Designing a nanobody against a DUF4286 domain-containing protein from Bacteroidota

Target sequence: MNKPGTNEANSSRDEEVAIIYNLTVKVDPFIADRWLQWLLEEHAPEIVKTGCFTDFKVVRLLEVDDSEGPTFAIQYHAASKADYNRYNEIYAADMRKKSFDKWGDRFLAFRSVMQVVK

Starting nanobody, numbered sequentially along the chain: QVQLVESGGGSVQAGGSLRLSCAASGTLSNINAMGWFRQAPGKEREGVAALNVINGKTYYADSVKGRFTVSLDNAKNTVYLQMNSLKPEDTALYYCAASDLEFGARLIPELYNYWGQGTQVTVSA

Nothing was measured in the lab, and every structure and outcome here is a computational prediction.

1. The first variant, S29Q+N30S, changed neighbouring residues in the binder's CDR1. Ser29 had made a backbone hydrogen bond to target Arg96, and Asn30 had rested against target Arg111. Carrying these mutations, the complex was predicted to be less stable than with the starting design, which remained the running best. The variant could not be placed reliably on the target, so there were no new contacts to interpret. One side chain grew while the other shrank, and either could have been responsible.

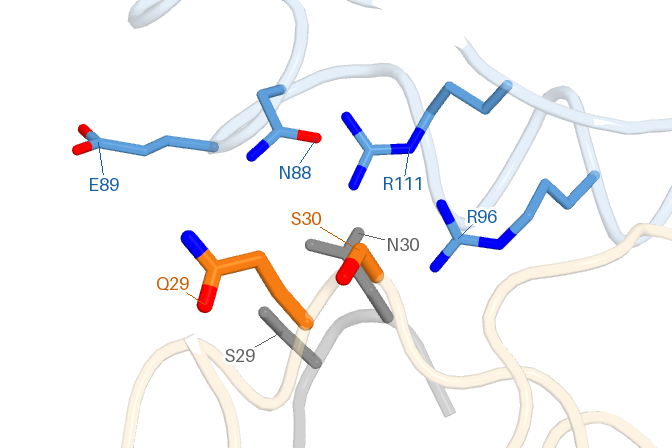
S29Q+N30S near target Asn88, Glu89, Arg96 and Arg111, with old side chains in gray, new ones in orange and target residues in blue. In every panel, a dashed line is a polar contact in that particular model; a bond that most other predictions lack is treated as absent in the text.

2. L101W enlarged a CDR3 leucine that had packed against target Leu108 and Phe110, both on a strand. When it was introduced into the running best, predicted binding was weakened, and the leucine stayed. No dependable binding geometry emerged. Tryptophan is also hydrophobic, but its broad, rigid ring may have been hard to fit where a compact, branched side chain had sat.

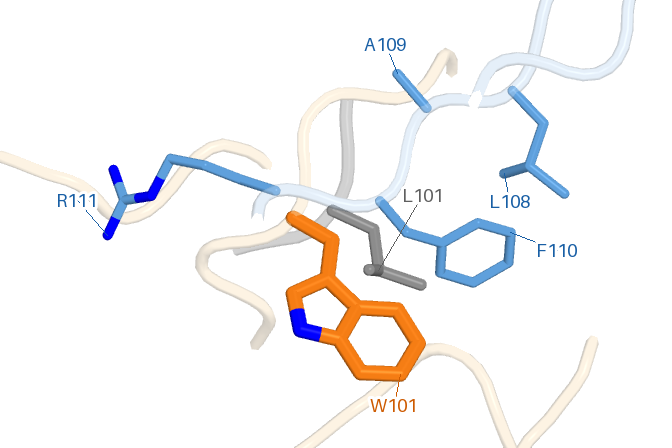
L101W beside target Leu108, Ala109, Phe110 and Arg111.

3. N32M+R106K altered CDR1 and CDR3 together. Binder Asn32 had hydrogen-bonded to target Arg96 and touched target Phe100, while binder Arg106 had hydrogen-bonded to the backbone of target Asp105. The prediction marked this variant as probably a worse binder, and it was dropped. Its position on the target was uncertain. Methionine lacks the amide of asparagine, and lysine offers fewer hydrogen-bond donors than arginine, but this variant alone could not separate the two effects.

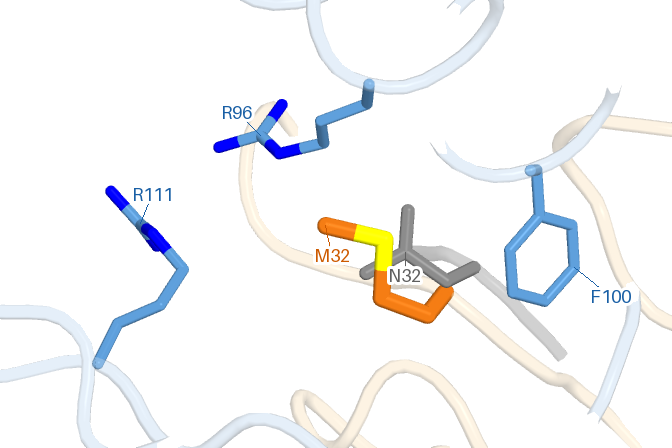
N32M with target Arg96, Phe100 and Arg111.

4. L111F put an aromatic ring in place of a CDR3 leucine that had lain against target Leu108. With this mutation, the modelled complex appeared less stable than the running best, so Leu111 was retained. The model offered no trustworthy arrangement of the two proteins. As at binder position 101, a larger hydrophobic residue may have crowded the area around target Leu108.

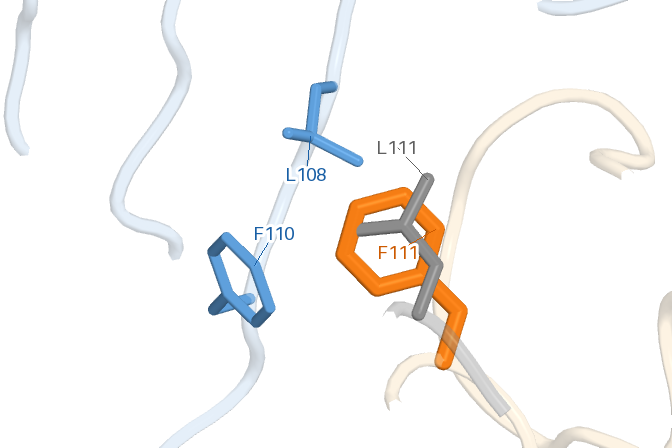
L111F next to target Leu108 and Phe110.

5. N32Q lengthened binder Asn32, the partner of target Arg96 and Phe100, by one methylene while keeping its amide. Once it was introduced, binding was predicted to weaken, and the running best stood. Here too the docking was unresolved. Glutamine and methionine are both longer than asparagine, so the two variants at this position suggested that reach mattered, and that keeping the amide was not enough.

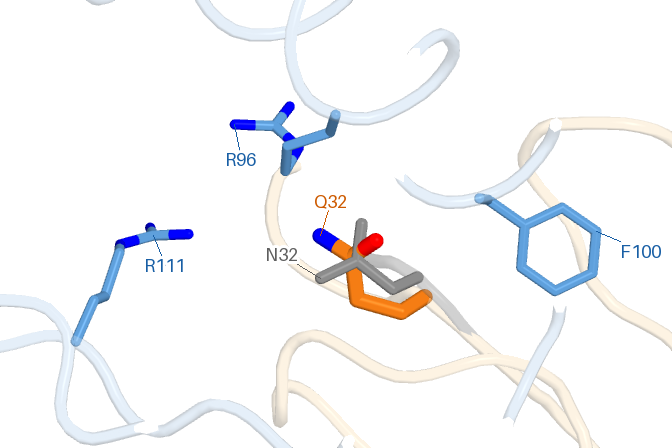
N32Q with target Arg96, Phe100 and Arg111.

6. Y59F removed the hydroxyl from a CDR2 tyrosine that had both touched and hydrogen-bonded to target Asp105. The prediction pointed to a far better binder, and this variant became the running best. Phe59 itself had no consistent contact with the target. Elsewhere, binder Asn55 gained a hydrogen bond to target Asp101, and binder Arg106 gained one to the backbone of target Phe107. Releasing the tyrosine's hold may have let the loops settle more favorably, although that was only an inference. A hydrogen bond in a model is not necessarily worth preserving.

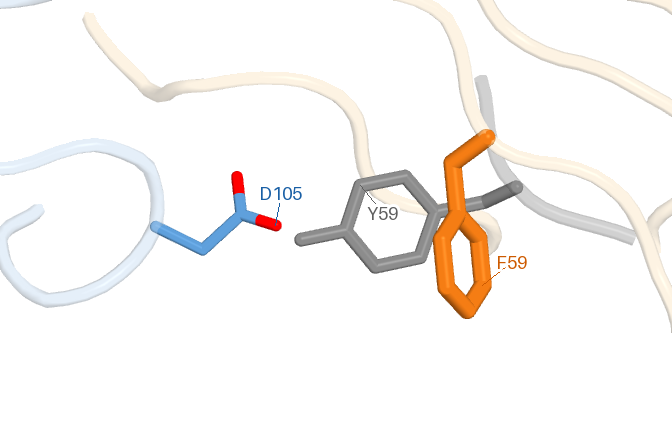
Y59F and target Asp105.

7. E102D shortened an acidic residue in CDR3. Binder Glu102 had packed against target Arg96, Phe100 and Ala109, with a main-chain hydrogen bond to the backbone of Ala109. Carrying E102D, the complex was computed to be less stable than the running best, and the mutation was discarded. Asp102 kept the contacts with Phe100 and Ala109 but left Arg96 and formed a salt bridge with target Arg111. Binder Asn30 and Asp100 also gained backbone hydrogen bonds to Arg111. These additions did not explain the decline. Possibly the shorter side chain filled the site less well, and the new charge pair could not compensate.

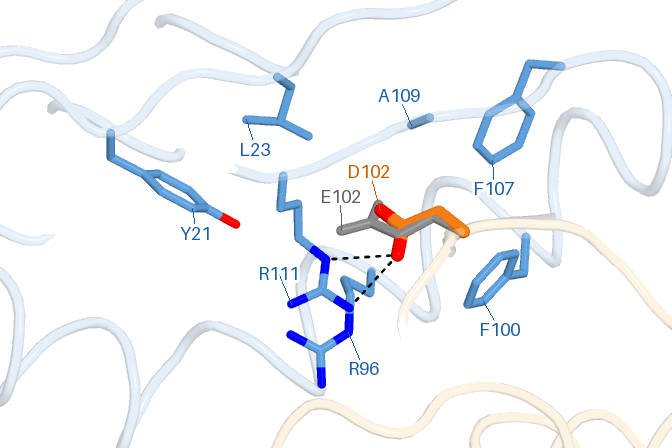
E102D among target Tyr21, Leu23, Arg96, Phe100, Phe107, Ala109 and Arg111.

8. S29T added a methyl group to the CDR1 serine whose backbone had hydrogen-bonded to target Arg96. When it was introduced, predicted binding improved, and it joined Y59F in the running best. Thr29 preserved the backbone bond and also packed against target Asn88, on a helix, while binder Asn30 gained a hydrogen bond to target Arg111. The small, branched side chain may have added contact and steadied the loop without needing the room that glutamine would.

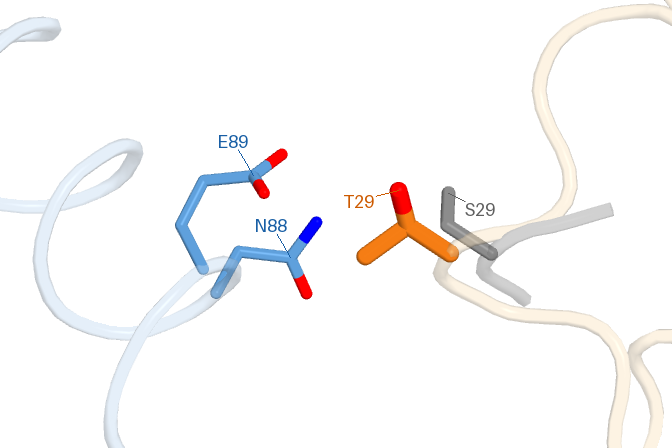
S29T beside target Asn88 and Glu89.

9. L101F+E102I changed adjacent CDR3 residues. Binder Leu101 had touched target Leu108 and Phe110, and binder Glu102 had touched target Arg96, Phe100 and Ala109. The variant was predicted to be a much worse binder and was set aside. Phe101 kept Phe110 but lost Leu108. Ile102 retained the glutamate's contacts, including the backbone bond to Ala109, and added target Phe107. Binder Asn30 and Asn55 lost their hydrogen bonds to target Arg111 and Asp101 respectively, and binder Asn32 came away from Phe100. The pair seemed to have shifted the other loops. A poorly fitting ring at position 101 would agree with L101W, but the isoleucine could also have contributed.

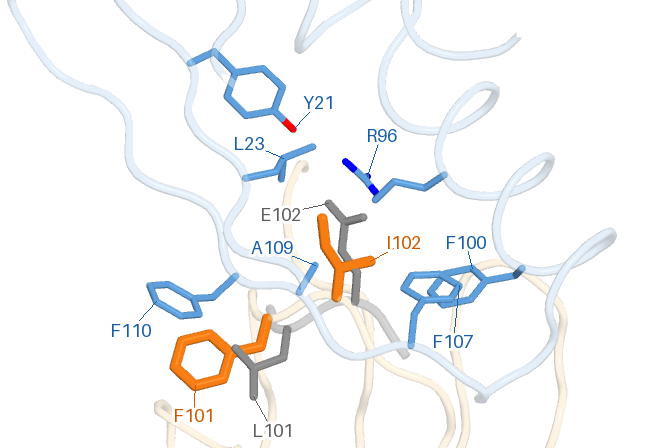
L101F+E102I with target Tyr21, Leu23, Arg96, Phe100, Phe107, Ala109 and Phe110.

10. N30Q+N55W replaced an asparagine in each of CDR1 and CDR2. In the running best, binder Asn30 had hydrogen-bonded to target Asn88 and Arg111, and binder Asn55 had lain against target Lys97 while hydrogen-bonding to target Asp101. With both mutations, the predicted complex was far less stable, and neither was kept. No reliable binding mode was found. Glutamine would move the amide outward, and tryptophan would put a bulky ring between charged residues. Either could have disrupted the polar contacts.

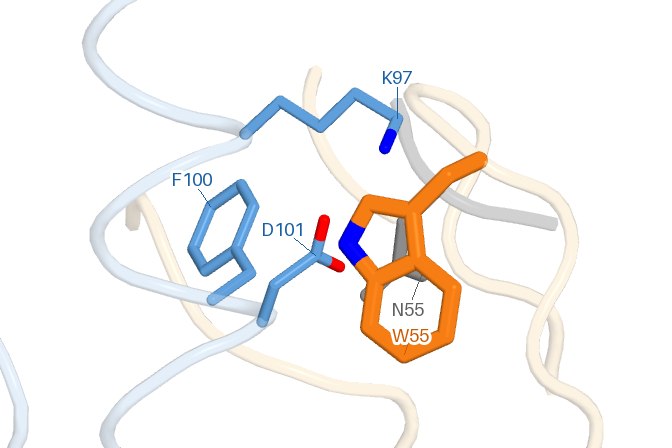
N55W, overlaid on the earlier design's pose, with target Lys97, Phe100 and Asp101.

11. N30W+E102F put aromatic residues in CDR1 and CDR3. Binder Asn30 had been bonded to target Asn88 and Arg111, and binder Glu102 had sat against target Arg96, Phe100 and Ala109. When the pair was introduced, modelled binding improved, and the variant became the running best. Trp30 spread across target Tyr21, Asn88, Ala92, Arg96 and Arg111. Phe102 kept the glutamate's contacts and backbone bond and reached target Leu23. Binder Ile54 also gained contact with Arg96, and binder Arg106 with target Asp105, while binder Thr29 stopped packing against Asn88 and binder Asn32 against Arg96. Flat rings can cover nonpolar surface and lie along arginine side chains, which plausibly suited this region between helix and strands. The gain could not be assigned to either mutation alone.

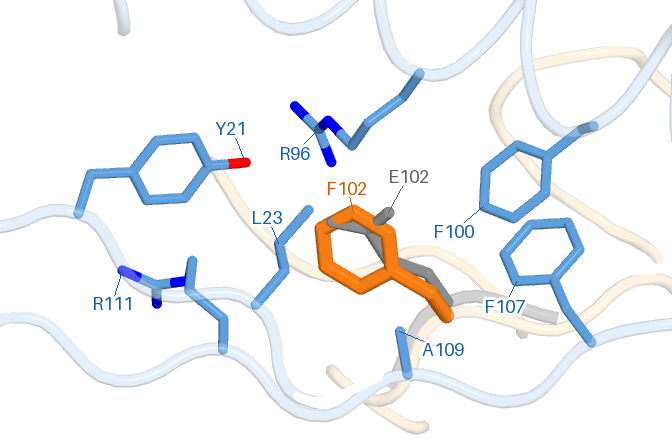
E102F among target Tyr21, Leu23, Arg96, Phe100, Phe107, Ala109 and Arg111.

12. G104P replaced a CDR3 glycine whose backbone had hydrogen-bonded to target Asp105, in a loop. The prediction indicated a far worse binder, so the glycine was retained. Pro104 touched target Gly104 and Asp105, but the hydrogen bond was gone, and binder Arg106 no longer packed against Asp105. Proline has no backbone NH to donate and restricts the shape of the chain, and either property could have upset this turn.

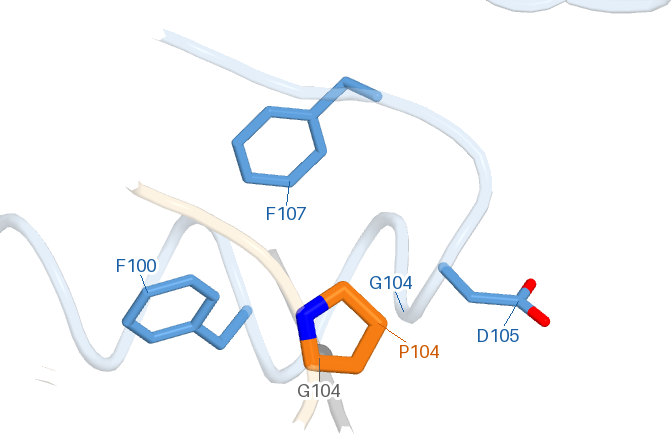
G104P near target Phe100, Gly104, Asp105 and Phe107.

13. W30M exchanged the CDR1 tryptophan, which had covered target Tyr21, Asn88, Ala92, Arg96 and Arg111, for a flexible hydrophobic chain. Carrying W30M, the complex appeared far less stable in the prediction, and Trp30 stayed. Met30 reached only Asn88 and Arg111. Farther away, binder Asn55 lost its bond to target Asp101, binder Leu101 left target Leu108, and binder Arg106 stopped packing against target Asp105. This single mutation supported a role for the broad ring, since hydrophobicity alone seemed insufficient to hold the interface in place.

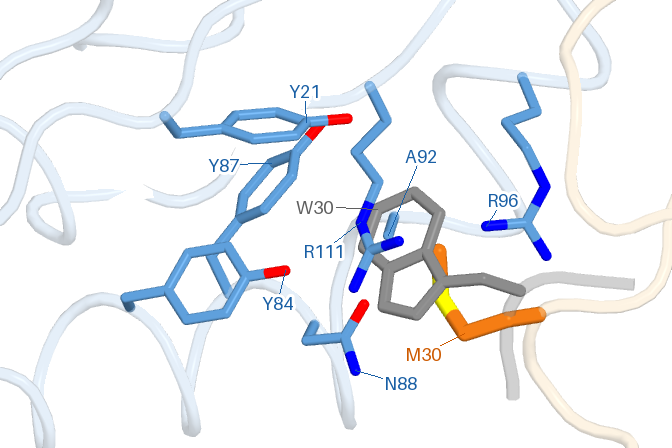
W30M with target Tyr21, Tyr84, Tyr87, Asn88, Ala92, Arg96 and Arg111.

14. R106N made a CDR3 residue shorter and neutral. Binder Arg106 had packed against target Asp105, formed a salt bridge with it and hydrogen-bonded to its backbone. With the mutation introduced, predicted binding was greatly weakened, and the arginine was kept. Asn106 made no lasting contact with the target. Binder Asp100 and Leu101 gained backbone hydrogen bonds to target Arg111, and binder Phe102 met target Leu108. Meanwhile, the binder's Asn32, Asn55 and Leu101 lost contacts with the target's Phe100, Asp101 and Leu108 respectively. Without a long, positive side chain at Asp105, CDR3 had apparently slipped into a less favorable position.

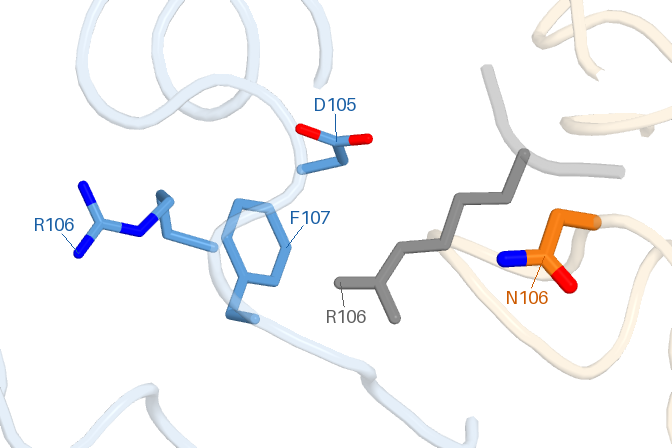
R106N beside target Asp105, Arg106 and Phe107.

15. R106K, now made alone, put a different positive residue in place of the binder arginine that had been paired with target Asp105. The prediction suggested a neutral change, and the running best kept its arginine. Lys106 still packed against Asp105, though without the salt bridge or the backbone hydrogen bond. Taken with R106N, this implied that length, positive charge or both mattered more than those particular bonds. It also hinted that N32M had been the costlier part of the third variant, although the rest of the binder had changed since then.

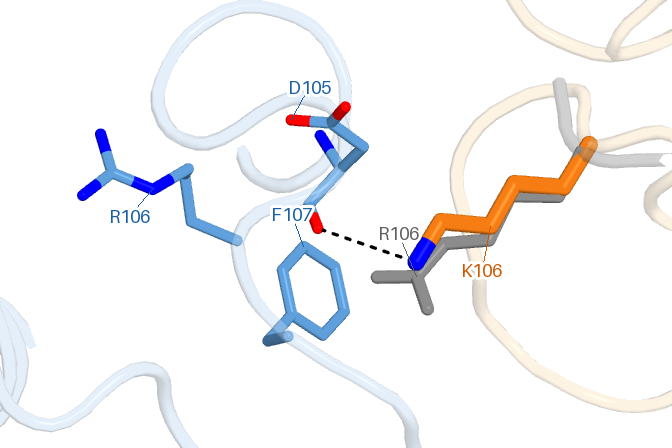
R106K beside target Asp105, Arg106 and Phe107.

16. A105H enlarged a CDR3 alanine whose backbone had hydrogen-bonded to target Asp105. Carrying it, the modelled complex appeared about as stable as the running best, and it was not adopted. His105 kept the backbone bond and added packing against Asp105. The useful interaction here probably came from the main chain, which both residues could supply.

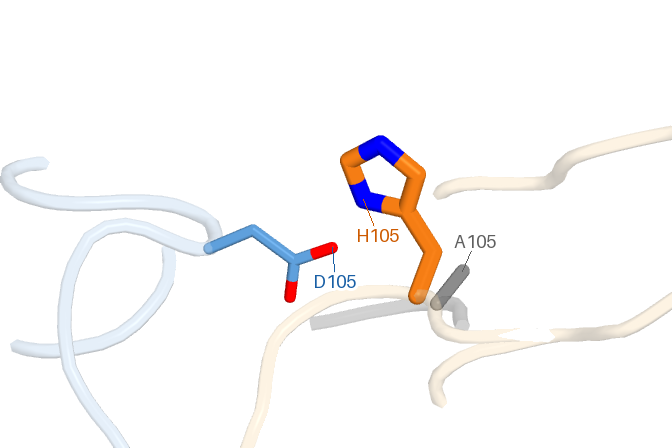
A105H and target Asp105.

The best design overall was the eleventh variant, which carried S29T+N30W+Y59F+E102F relative to the start. It was predicted to bind far better than the starting nanobody, and its interface was modelled with confidence.

Final sequence: QVQLVESGGGSVQAGGSLRLSCAASGTLTWINAMGWFRQAPGKEREGVAALNVINGKTFYADSVKGRFTVSLDNAKNTVYLQMNSLKPEDTALYYCAASDLFFGARLIPELYNYWGQGTQVTVSA

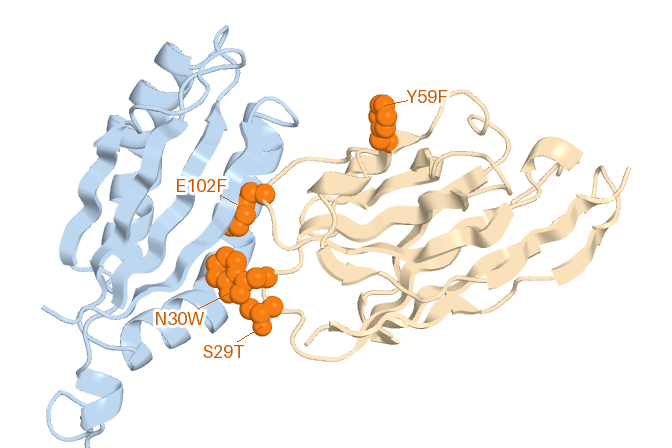
The whole final complex, with the target in pale blue, the binder in pale orange and the side chains that differ from the start as orange spheres.

The predictions favored a binder with aromatic rings between the target's helical and strand residues: Trp30 over target Tyr21, Asn88, Ala92, Arg96 and Arg111, alongside Phe102 against target Leu23, Arg96, Phe100 and Ala109. The evidence was firmer for Trp30, because Phe102 was never introduced alone. Beside target Leu108, leucine was preferred at binder positions 101 and 111. Short polar residues suited the helical face, with binder Thr29 and Asn32 bonded to target Arg96 and binder Asn55 to target Asp101, while binder Ile54 packed nearby. Target Asp105 was best met by glycine at binder position 104, a backbone bond from position 105, and arginine or lysine at position 106.

The predictions argued against tyrosine rather than phenylalanine at binder position 59, longer side chains at 32, aromatic rings at 101 or 111, methionine at 30, aspartate at 102, proline at 104 and asparagine at 106. Overall, they favored side chains that matched the size and shape of each site over those that simply added polar bonds or hydrophobic bulk.